# Side-chain swaps in a nanobody directed at Arthrobacter NrdH-redoxin

The nanobody covered a patch of Arthrobacter NrdH-redoxin formed by a strand, the loops around it and parts of two helices, where aromatic side chains lay among acidic and basic ones. All structures and outcomes described here were computed, and none was measured in the laboratory.

Target sequence: MDPVSGPTPTLELITKNECHLCTDARAVVARVAADLGLAWSETGIDGDAGLTARYGEEIPVVLVDGVPRDFWHIDPVRLRTVLERSMGV

Starting nanobody: QVQLQESGGGLVQAGGSLRLSCAASGTISRIYQMGWYRQAPGKEREFVATISIDGDTDYADSVKGRFTISRDNAKNTVYLQMNSLKPEDTAVYYCAVFIEDEEAKIYWGQGTQVTVSS

Modelled complex:
């Protein structure tokens, strides 16, 4: 896996319990991250009032470098494009 | 600033059809995803359907085969054709659009009531 010209982007998926769209979103993020050699993390909102207030109506949310880039149905082609741009490729 | 106007809701007999429309207006760069969500009394808002700028669609399992989402990019309008309606489809239906300028933003409509009687 080739290093990028800039810092490696952070990739985070915000989810909640009992979330039907989250299963597909998780699969997309995992596949794109693996293809690009990127680590990623998942953060559940459950039990966190601040995260629930911020993201509760938007779940699932994909954050790249802390910025929301896609919601609900996560488009793998756009996600790859956003990540590649952050990586300088 | 973006405004969303839903229309097409109402009362319909089970087995009937409705077509919802949602037009986005205001200062709009690109709408990457448009969708419909619904909230029945006493329940959380749930996903119904989405359509991407490229025309890719996704549907909740409960509406597959009965509902069809489409969009008119020239008019910034999304539609939901709802066929074979059931009382379980009774809800307030919300239009939502995903617009990206400097960061992704979601705009929600005020909702339109759909009531399906038996």
């Amino acid at each position: 896996m080739d290093p990028v010209s800039g810092p490696t982007p952070t990739l985070e998926l915000i989810t909640k319990n009992e979330c039907h769209l989250c299963t597909d979103a998780r699969a997309v993020v995992a596949r794109v991250a693996a293809d690009l050699g990127l680590a990623w993390s998942e953060t559940g909102i459950d039990g966190d009032a601040g995260l629930t207030a911020r993201y509760g109506e938007e779940i699932p949310v994909v954050l790249v470098d802390g910025v929301p880039r896609d919601f609900w149905h996560i488009d793998p082609v756009r996600l790859r494009t956003v990540l590649e741009r952050s990586m300088g490729v | 600033q973006v405004q969303l106007q839903e229309s097409g809701g109402g009362l319909v007999q089970a087995g009937g059809s409705l077509r919802l429309s949602c037009a986005a207006s205001g200062t709009i760069s690109r709408i990457y995803q448009m969708g419909w969500y619904r909230q029945a009394p006493g329940k959380e808002r749930e996903f119904v359907a989405t359509i991407s700028i490229d025309g890719d669609t996704d549907y909740a399992d409960s509406v597959k085969g009965r509902f069809t989402i489409s969009r008119d990019n020239a008019k910034n309008t999304v539609y939901l054709q709802m066929n074979s309606l059931k009382p379980e489809d009774t809800a307030v239906y919300y239009c939502a659009v995903f617009i990206e300028d400097e960061e992704a933003k979601i705009y929600w409509g005020q909702g339109t009531q759909v009531t399906v009687s038996s």

Residues were numbered sequentially along each chain, without an antibody numbering scheme. The target's strand ran from V67 to F71 and led into a loop bearing W72, H73 and D75. Helices supplied L21 and R78, and other loops H20, E57 and E58. Every swap was made in the binder, and each candidate was built from the running best and compared with it.

## 1. Position 96

The swap A96→F ranked worse. This CDR3 alanine had rested against target W72, and with phenylalanine the binder could not be placed reliably. The added ring may have needed more room than the tryptophan left.

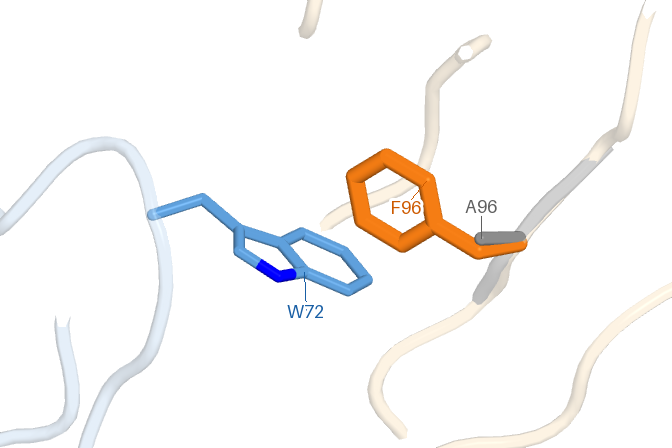
A96→F beside target W72, laid onto the earlier pose, with the old side chain gray, the new one orange and the target blue. These views use one predicted model apiece and draw its polar contacts as dashes; the text counts only contacts that most of the models share.

## 2. Positions 33 and 100

Together, Q33→F and E100→D were predicted to weaken binding. In CDR1, Q33 had lain against target W72 and H73, hydrogen bonding to D70 and the backbone of F71 and H73. In CDR3, E100 had formed a salt bridge with target R69. No dependable pose emerged. Phenylalanine cannot replace an amide's hydrogen bonds, and aspartate has a shorter reach, so either swap could have contributed.

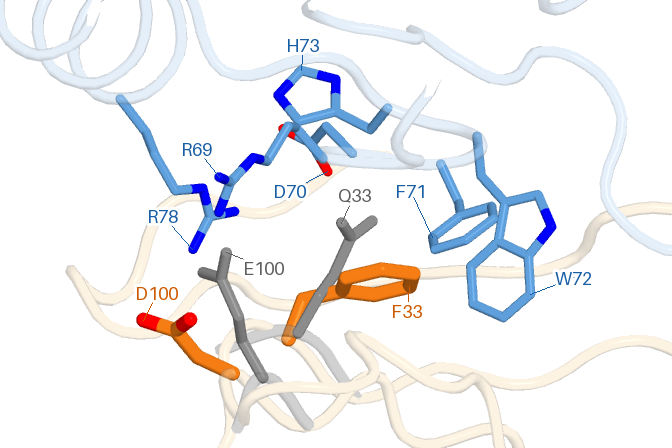
Q33→F and E100→D laid onto the earlier pose, near target R69 to H73 and R78.

## 3. Positions 50 and 58

With T50→I and D58→I in CDR2, computed binding went up, and the candidate became the running best. T50 had only grazed target H73, whereas I50 settled against W72. D58 had sat close to the like charge of target D24, whereas I58 met L21 and H73. The pair probably relieved repulsion while covering nonpolar surface.

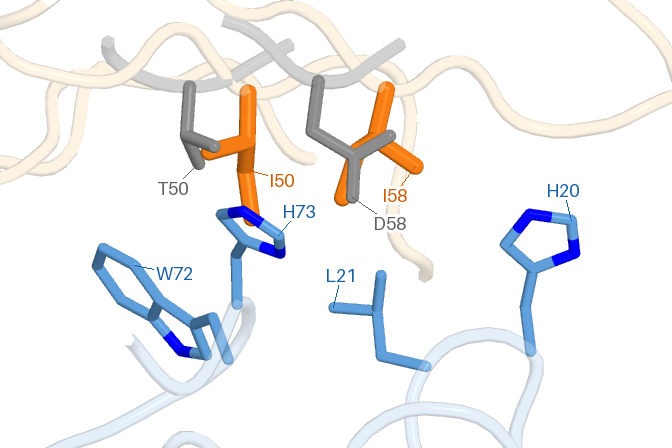
D58→I and T50→I with target H20, L21, W72 and H73.

## 4. Position 106

The candidate carrying I106→W ranked far worse. The CDR3 isoleucine had fitted against target E58, F71 and W72, and its replacement left the binding position uncertain. Both side chains are hydrophobic, so the indole's size and shape were the likelier problem.

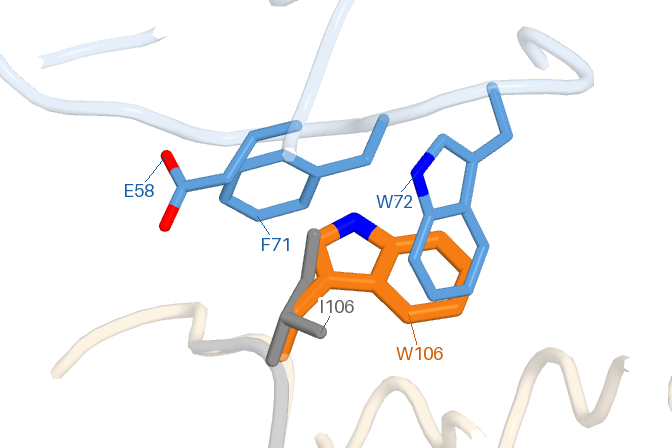
I106→W laid onto the earlier pose, with target E58, F71 and W72.

## 5. Positions 58, 103 and 106

Computed binding went down with I58→R, E103→S and I106→N. Beforehand, I58 had contacted target L21 and H73, E103 in CDR3 had contacted V67, and I106 had met E58, F71 and W72. The new complex was too uncertain to interpret. Trading both isoleucines for polar residues plausibly cost hydrophobic contact, though no swap was isolated.

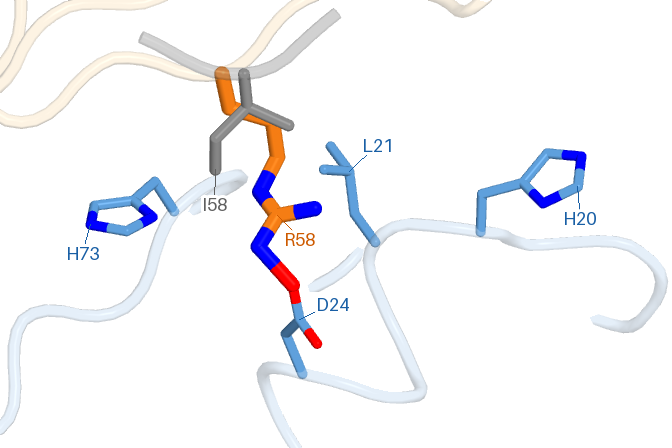
I58→R with target H20, L21, D24 and H73.

## 6. Position 54

D54→Y left the ranking about where it was and was not retained. In the running best, this CDR2 aspartate had no persistent target contact, and tyrosine merely brushed target D75. The position seemed too peripheral for its chemistry to matter much.

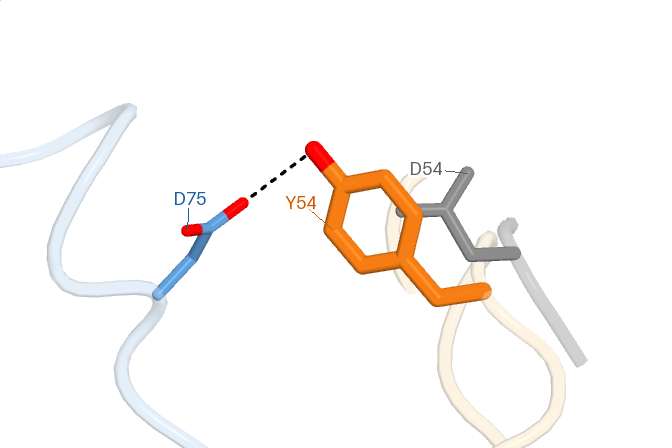
D54→Y near target D75.

## 7. Positions 32, 33, 50 and 98

A candidate combining Y32→E, Q33→L, I50→S and F98→L was predicted to bind more weakly. It also adopted a different pose. Position 32 in CDR1 left target R78 for a salt bridge with R69. L33 touched F71 but lacked glutamine's hydrogen bonds to the target backbone. Position 50 exchanged contact with W72 for a hydrogen bond to R78, and position 98 in CDR3 moved from D70, F71 and R78 to P68 and R69. The new polar contacts apparently did not make up for the arrangement that was lost.

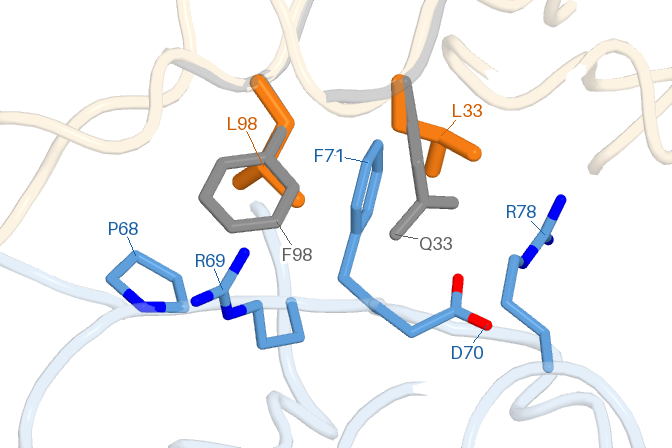
F98→L and Q33→L with target P68 to F71 and R78, the old binder laid onto the new pose.

## 8. Position 98

On its own, F98→H made little difference to predicted binding, and the running best stood. Histidine kept phenylalanine's contacts with target D70 and F71 while exchanging R78 for W72. A smaller, more polar ring seemed to serve about equally well.

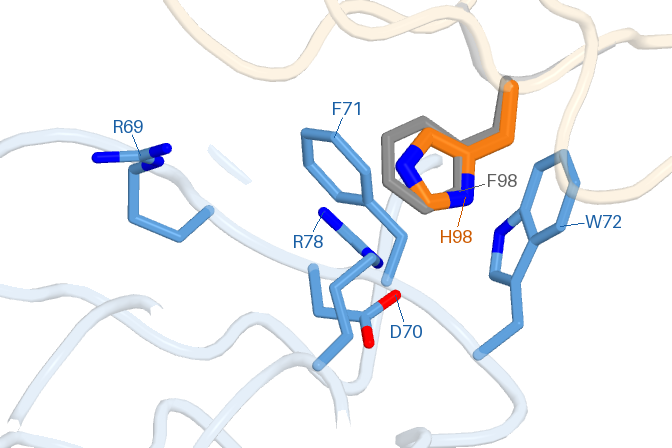
F98→H with target R69 to W72 and R78.

## 9. Positions 30, 32 and 98

The combination of R30→I, Y32→R and F98→H ranked better and was carried forward. Like the tyrosine before it, R32 lay against target R78, now bringing like charges together, but it also formed a salt bridge with D75. H98 again met D70, F71 and W72, while position 30 in CDR1 made no lasting contact in either form. Elsewhere, binder E100 moved from its bridge with R69 to contact R78, E103 reached P68, and W108 left W72. Since F98→H alone had been neutral, the D75 bridge was a plausible source of the gain, although it was not isolated.

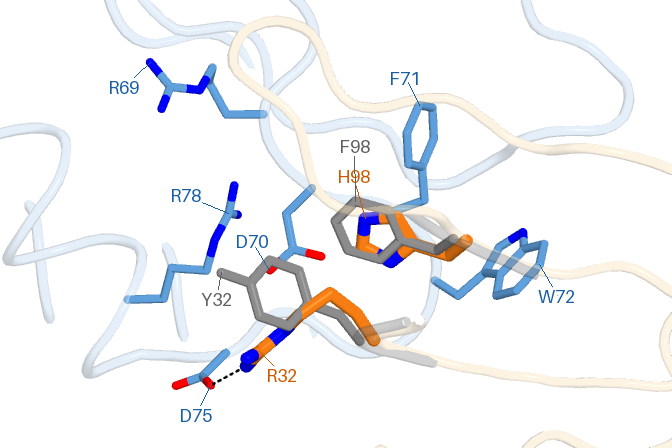
F98→H and Y32→R with target R69 to W72, D75 and R78.

## 10. Positions 32, 58 and 106

Weaker binding was predicted for R32→Q, I58→Y and I106→M. Q32 stayed against target R78 but lost the bridge to D75. Y58 hydrogen bonded to H73 and gave up L21, while M106 preserved the contacts with E58, F71 and W72. Binder E100 regained R69 and W108 regained W72, but H98 lost W72 and E103 lost P68. The missing D75 and L21 contacts may have outweighed the additions.

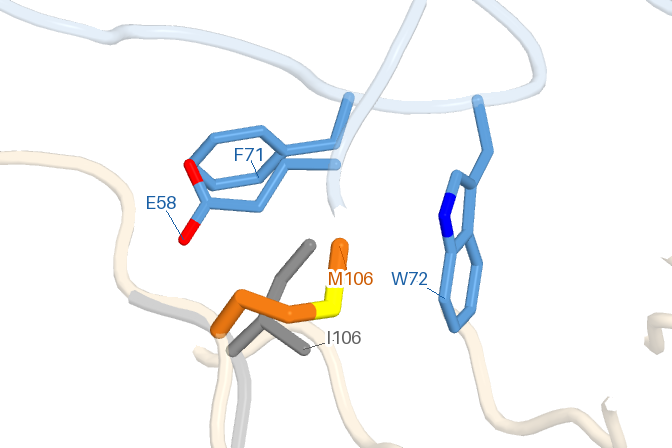
I106→M with target E58, F71 and W72.

## 11. Positions 33 and 50

Q33→L with I50→M ranked far worse. Both original residues had contacted target W72 and H73, and the candidate found no credible pose. Leucine could not supply glutamine's hydrogen bonds to the target backbone, and the longer methionine may have fitted poorly alongside it.

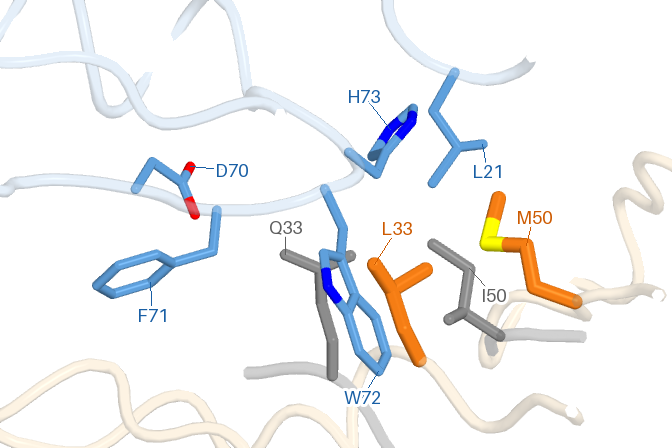
Q33→L and I50→M with target L21 and D70 to H73.

## 12. Position 32

The single swap R32→K lowered computed binding. Lysine kept the salt bridge with target D75 but no longer lay against R78. Charge alone thus seemed insufficient. Arginine's flat guanidinium group can stack on another arginine despite their like charges, which may explain its advantage.

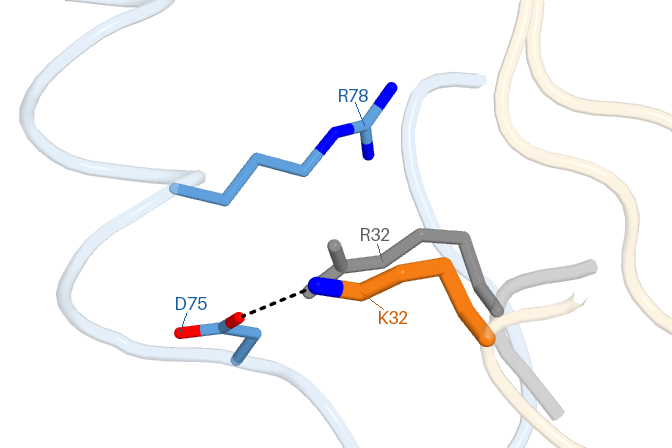
R32→K with target D75 and R78.

## 13. Position 50

Restoring threonine through I50→T ranked worse. Isoleucine had contacted target W72 and H73, whereas threonine scarcely reached W72. Binder Q33 gained a hydrogen bond to D70, which did not compensate. This single swap suggested that nonpolar bulk at position 50 mattered in its own right.

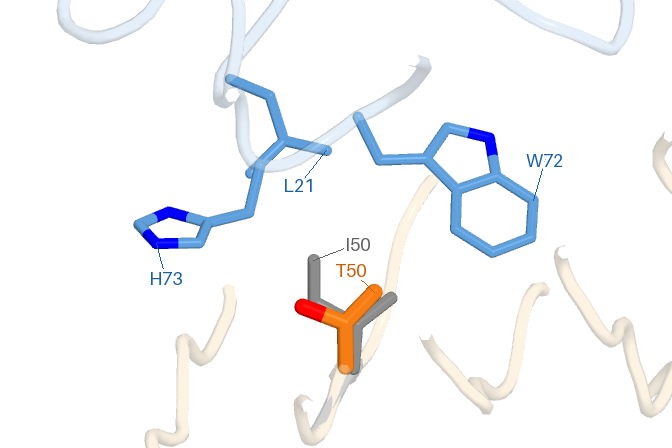
I50→T with target L21, W72 and H73.

## 14. Position 103

With E103→P, the nanobody was predicted to bind more tightly and became the running best. Glutamate had touched target V67 and P68, and proline kept only P68, but the neighbouring binder residue E102 gained a salt bridge with R69. Proline restricts the backbone and may have held CDR3 in a shape that favored this bridge.

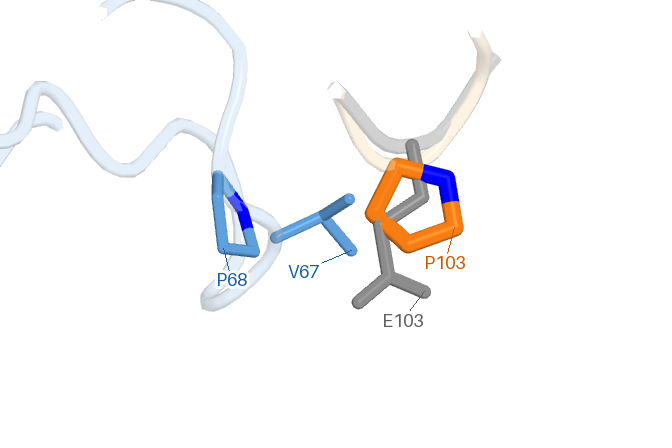
E103→P with target V67 and P68.

## 15. Positions 52, 54, 59 and 100

Computed binding rose with S52→N, D54→Y, Y59→S and E100→D, and all were kept. D100 formed a salt bridge with target R78, which glutamate had only skimmed. In CDR2, N52 and Y54 made marginal new contacts with H73 and D75 respectively, while position 59 lost a backbone hydrogen bond to H20. Binder R32 also gained contact with R78, and I50 with H73. The new bridge was the most evident explanation, but the swaps could not be separated, and E100→D had earlier been part of an unfavorable pair.

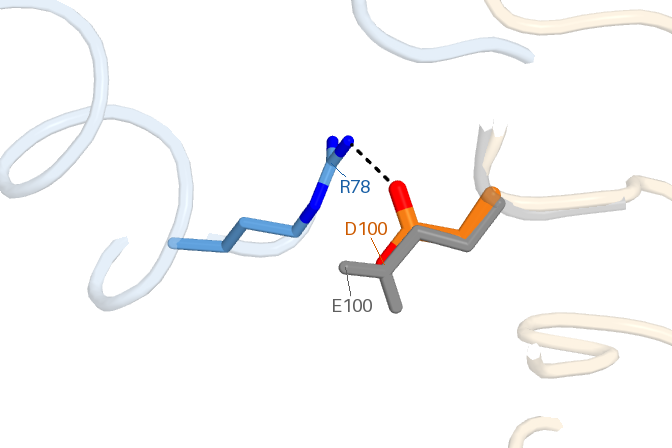
E100→D with target R78.

## 16. Positions 33 and 100

A far worse ranking followed Q33→M and D100→Y. Methionine could not reproduce the hydrogen bonds to the backbone of target F71 and H73, and tyrosine removed the charge that had paired with R78. The binder's placement became unreliable, and either loss may have been responsible.

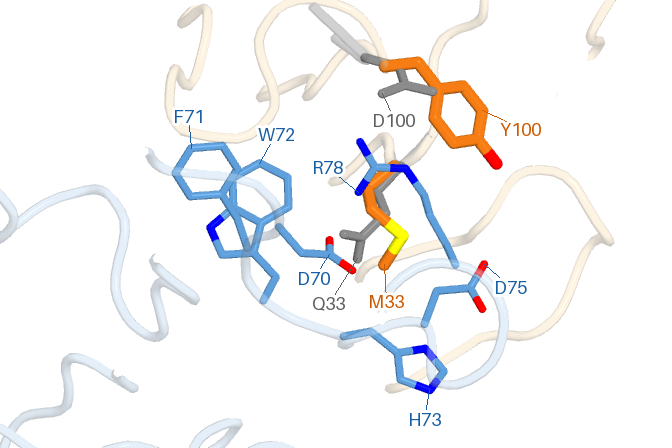
Q33→M and D100→Y laid onto the earlier pose, with target D70 to H73, D75 and R78.

## 17. Positions 96, 103, 104 and 105

The CDR3 swaps A96→L, P103→S, A104→V and K105→R were predicted to weaken binding greatly. L96 still met target W72, but binder Y37 lost its hydrogen bond and contact with that residue. V104 remained against R69 and F71 without alanine's backbone-to-backbone hydrogen bond to P68. Positions 103 and 105 lost their faint contacts with the strand, and binder I50 left L21, although N52 gained H73. Extra bulk at the alanines and the loss of proline may together have unseated the loop.

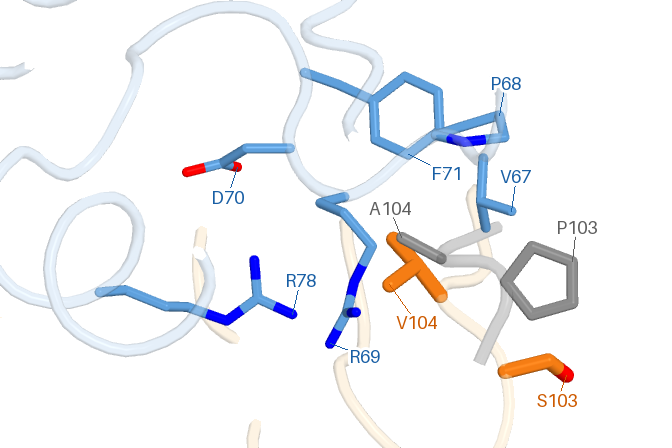
A104→V and P103→S with target V67 to F71 and R78.

## 18. Position 98

H98→I ranked about the same and was not adopted. Isoleucine kept target F71 and W72 but lost D70. Binder Q33 gained a hydrogen bond to D70 while losing contact with W72, and W108 shifted from E57 to W72. These exchanges seemed to balance, suggesting that position 98 did not require a ring.

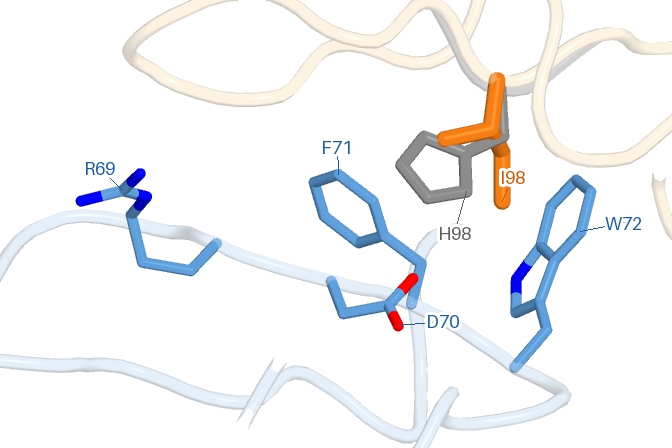
H98→I with target R69 to W72.

## What the target favored

Candidate 15 was the best overall. It ranked far better than the starting nanobody, with a moderately confident predicted interface, and carried R30→I, Y32→R, T50→I, S52→N, D54→Y, D58→I, Y59→S, F98→H, E100→D and E103→P.

Final sequence: QVQLQESGGGLVQAGGSLRLSCAASGTISIIRQMGWYRQAPGKEREFVAIINIYGDTISADSVKGRFTISRDNAKNTVYLQMNSLKPEDTAVYYCAVHIDDEPAKIYWGQGTQVTVSS

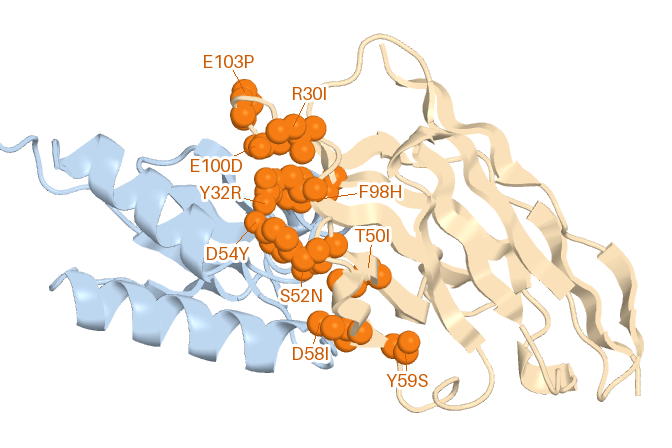
The final complex, with the target pale blue, the binder pale orange and side chains that differ from the start as orange spheres.

The predictions favored close, largely nonpolar coverage of target L21, F71, W72 and H73. Binder isoleucines at 50, 58 and 106 supplied much of it, supported by framework Y37 and F47 and a small alanine at 96. Q33 added hydrogen bonds to the target backbone, and every candidate that replaced it ranked worse, though always with other swaps. Position 98 tolerated phenylalanine, histidine or isoleucine.

Around this center, the predictions favored arginine at binder position 32 for target D75 and R78, acidic residues at 100 and 102 for R78 and R69, and proline at 103, next to the backbone hydrogen bond from A104 to target P68. They argued against large aromatic residues at 96 and 106, lysine at 32 and threonine at 50. Less directly, they also discouraged charge at 58 and loss of the amide at 33.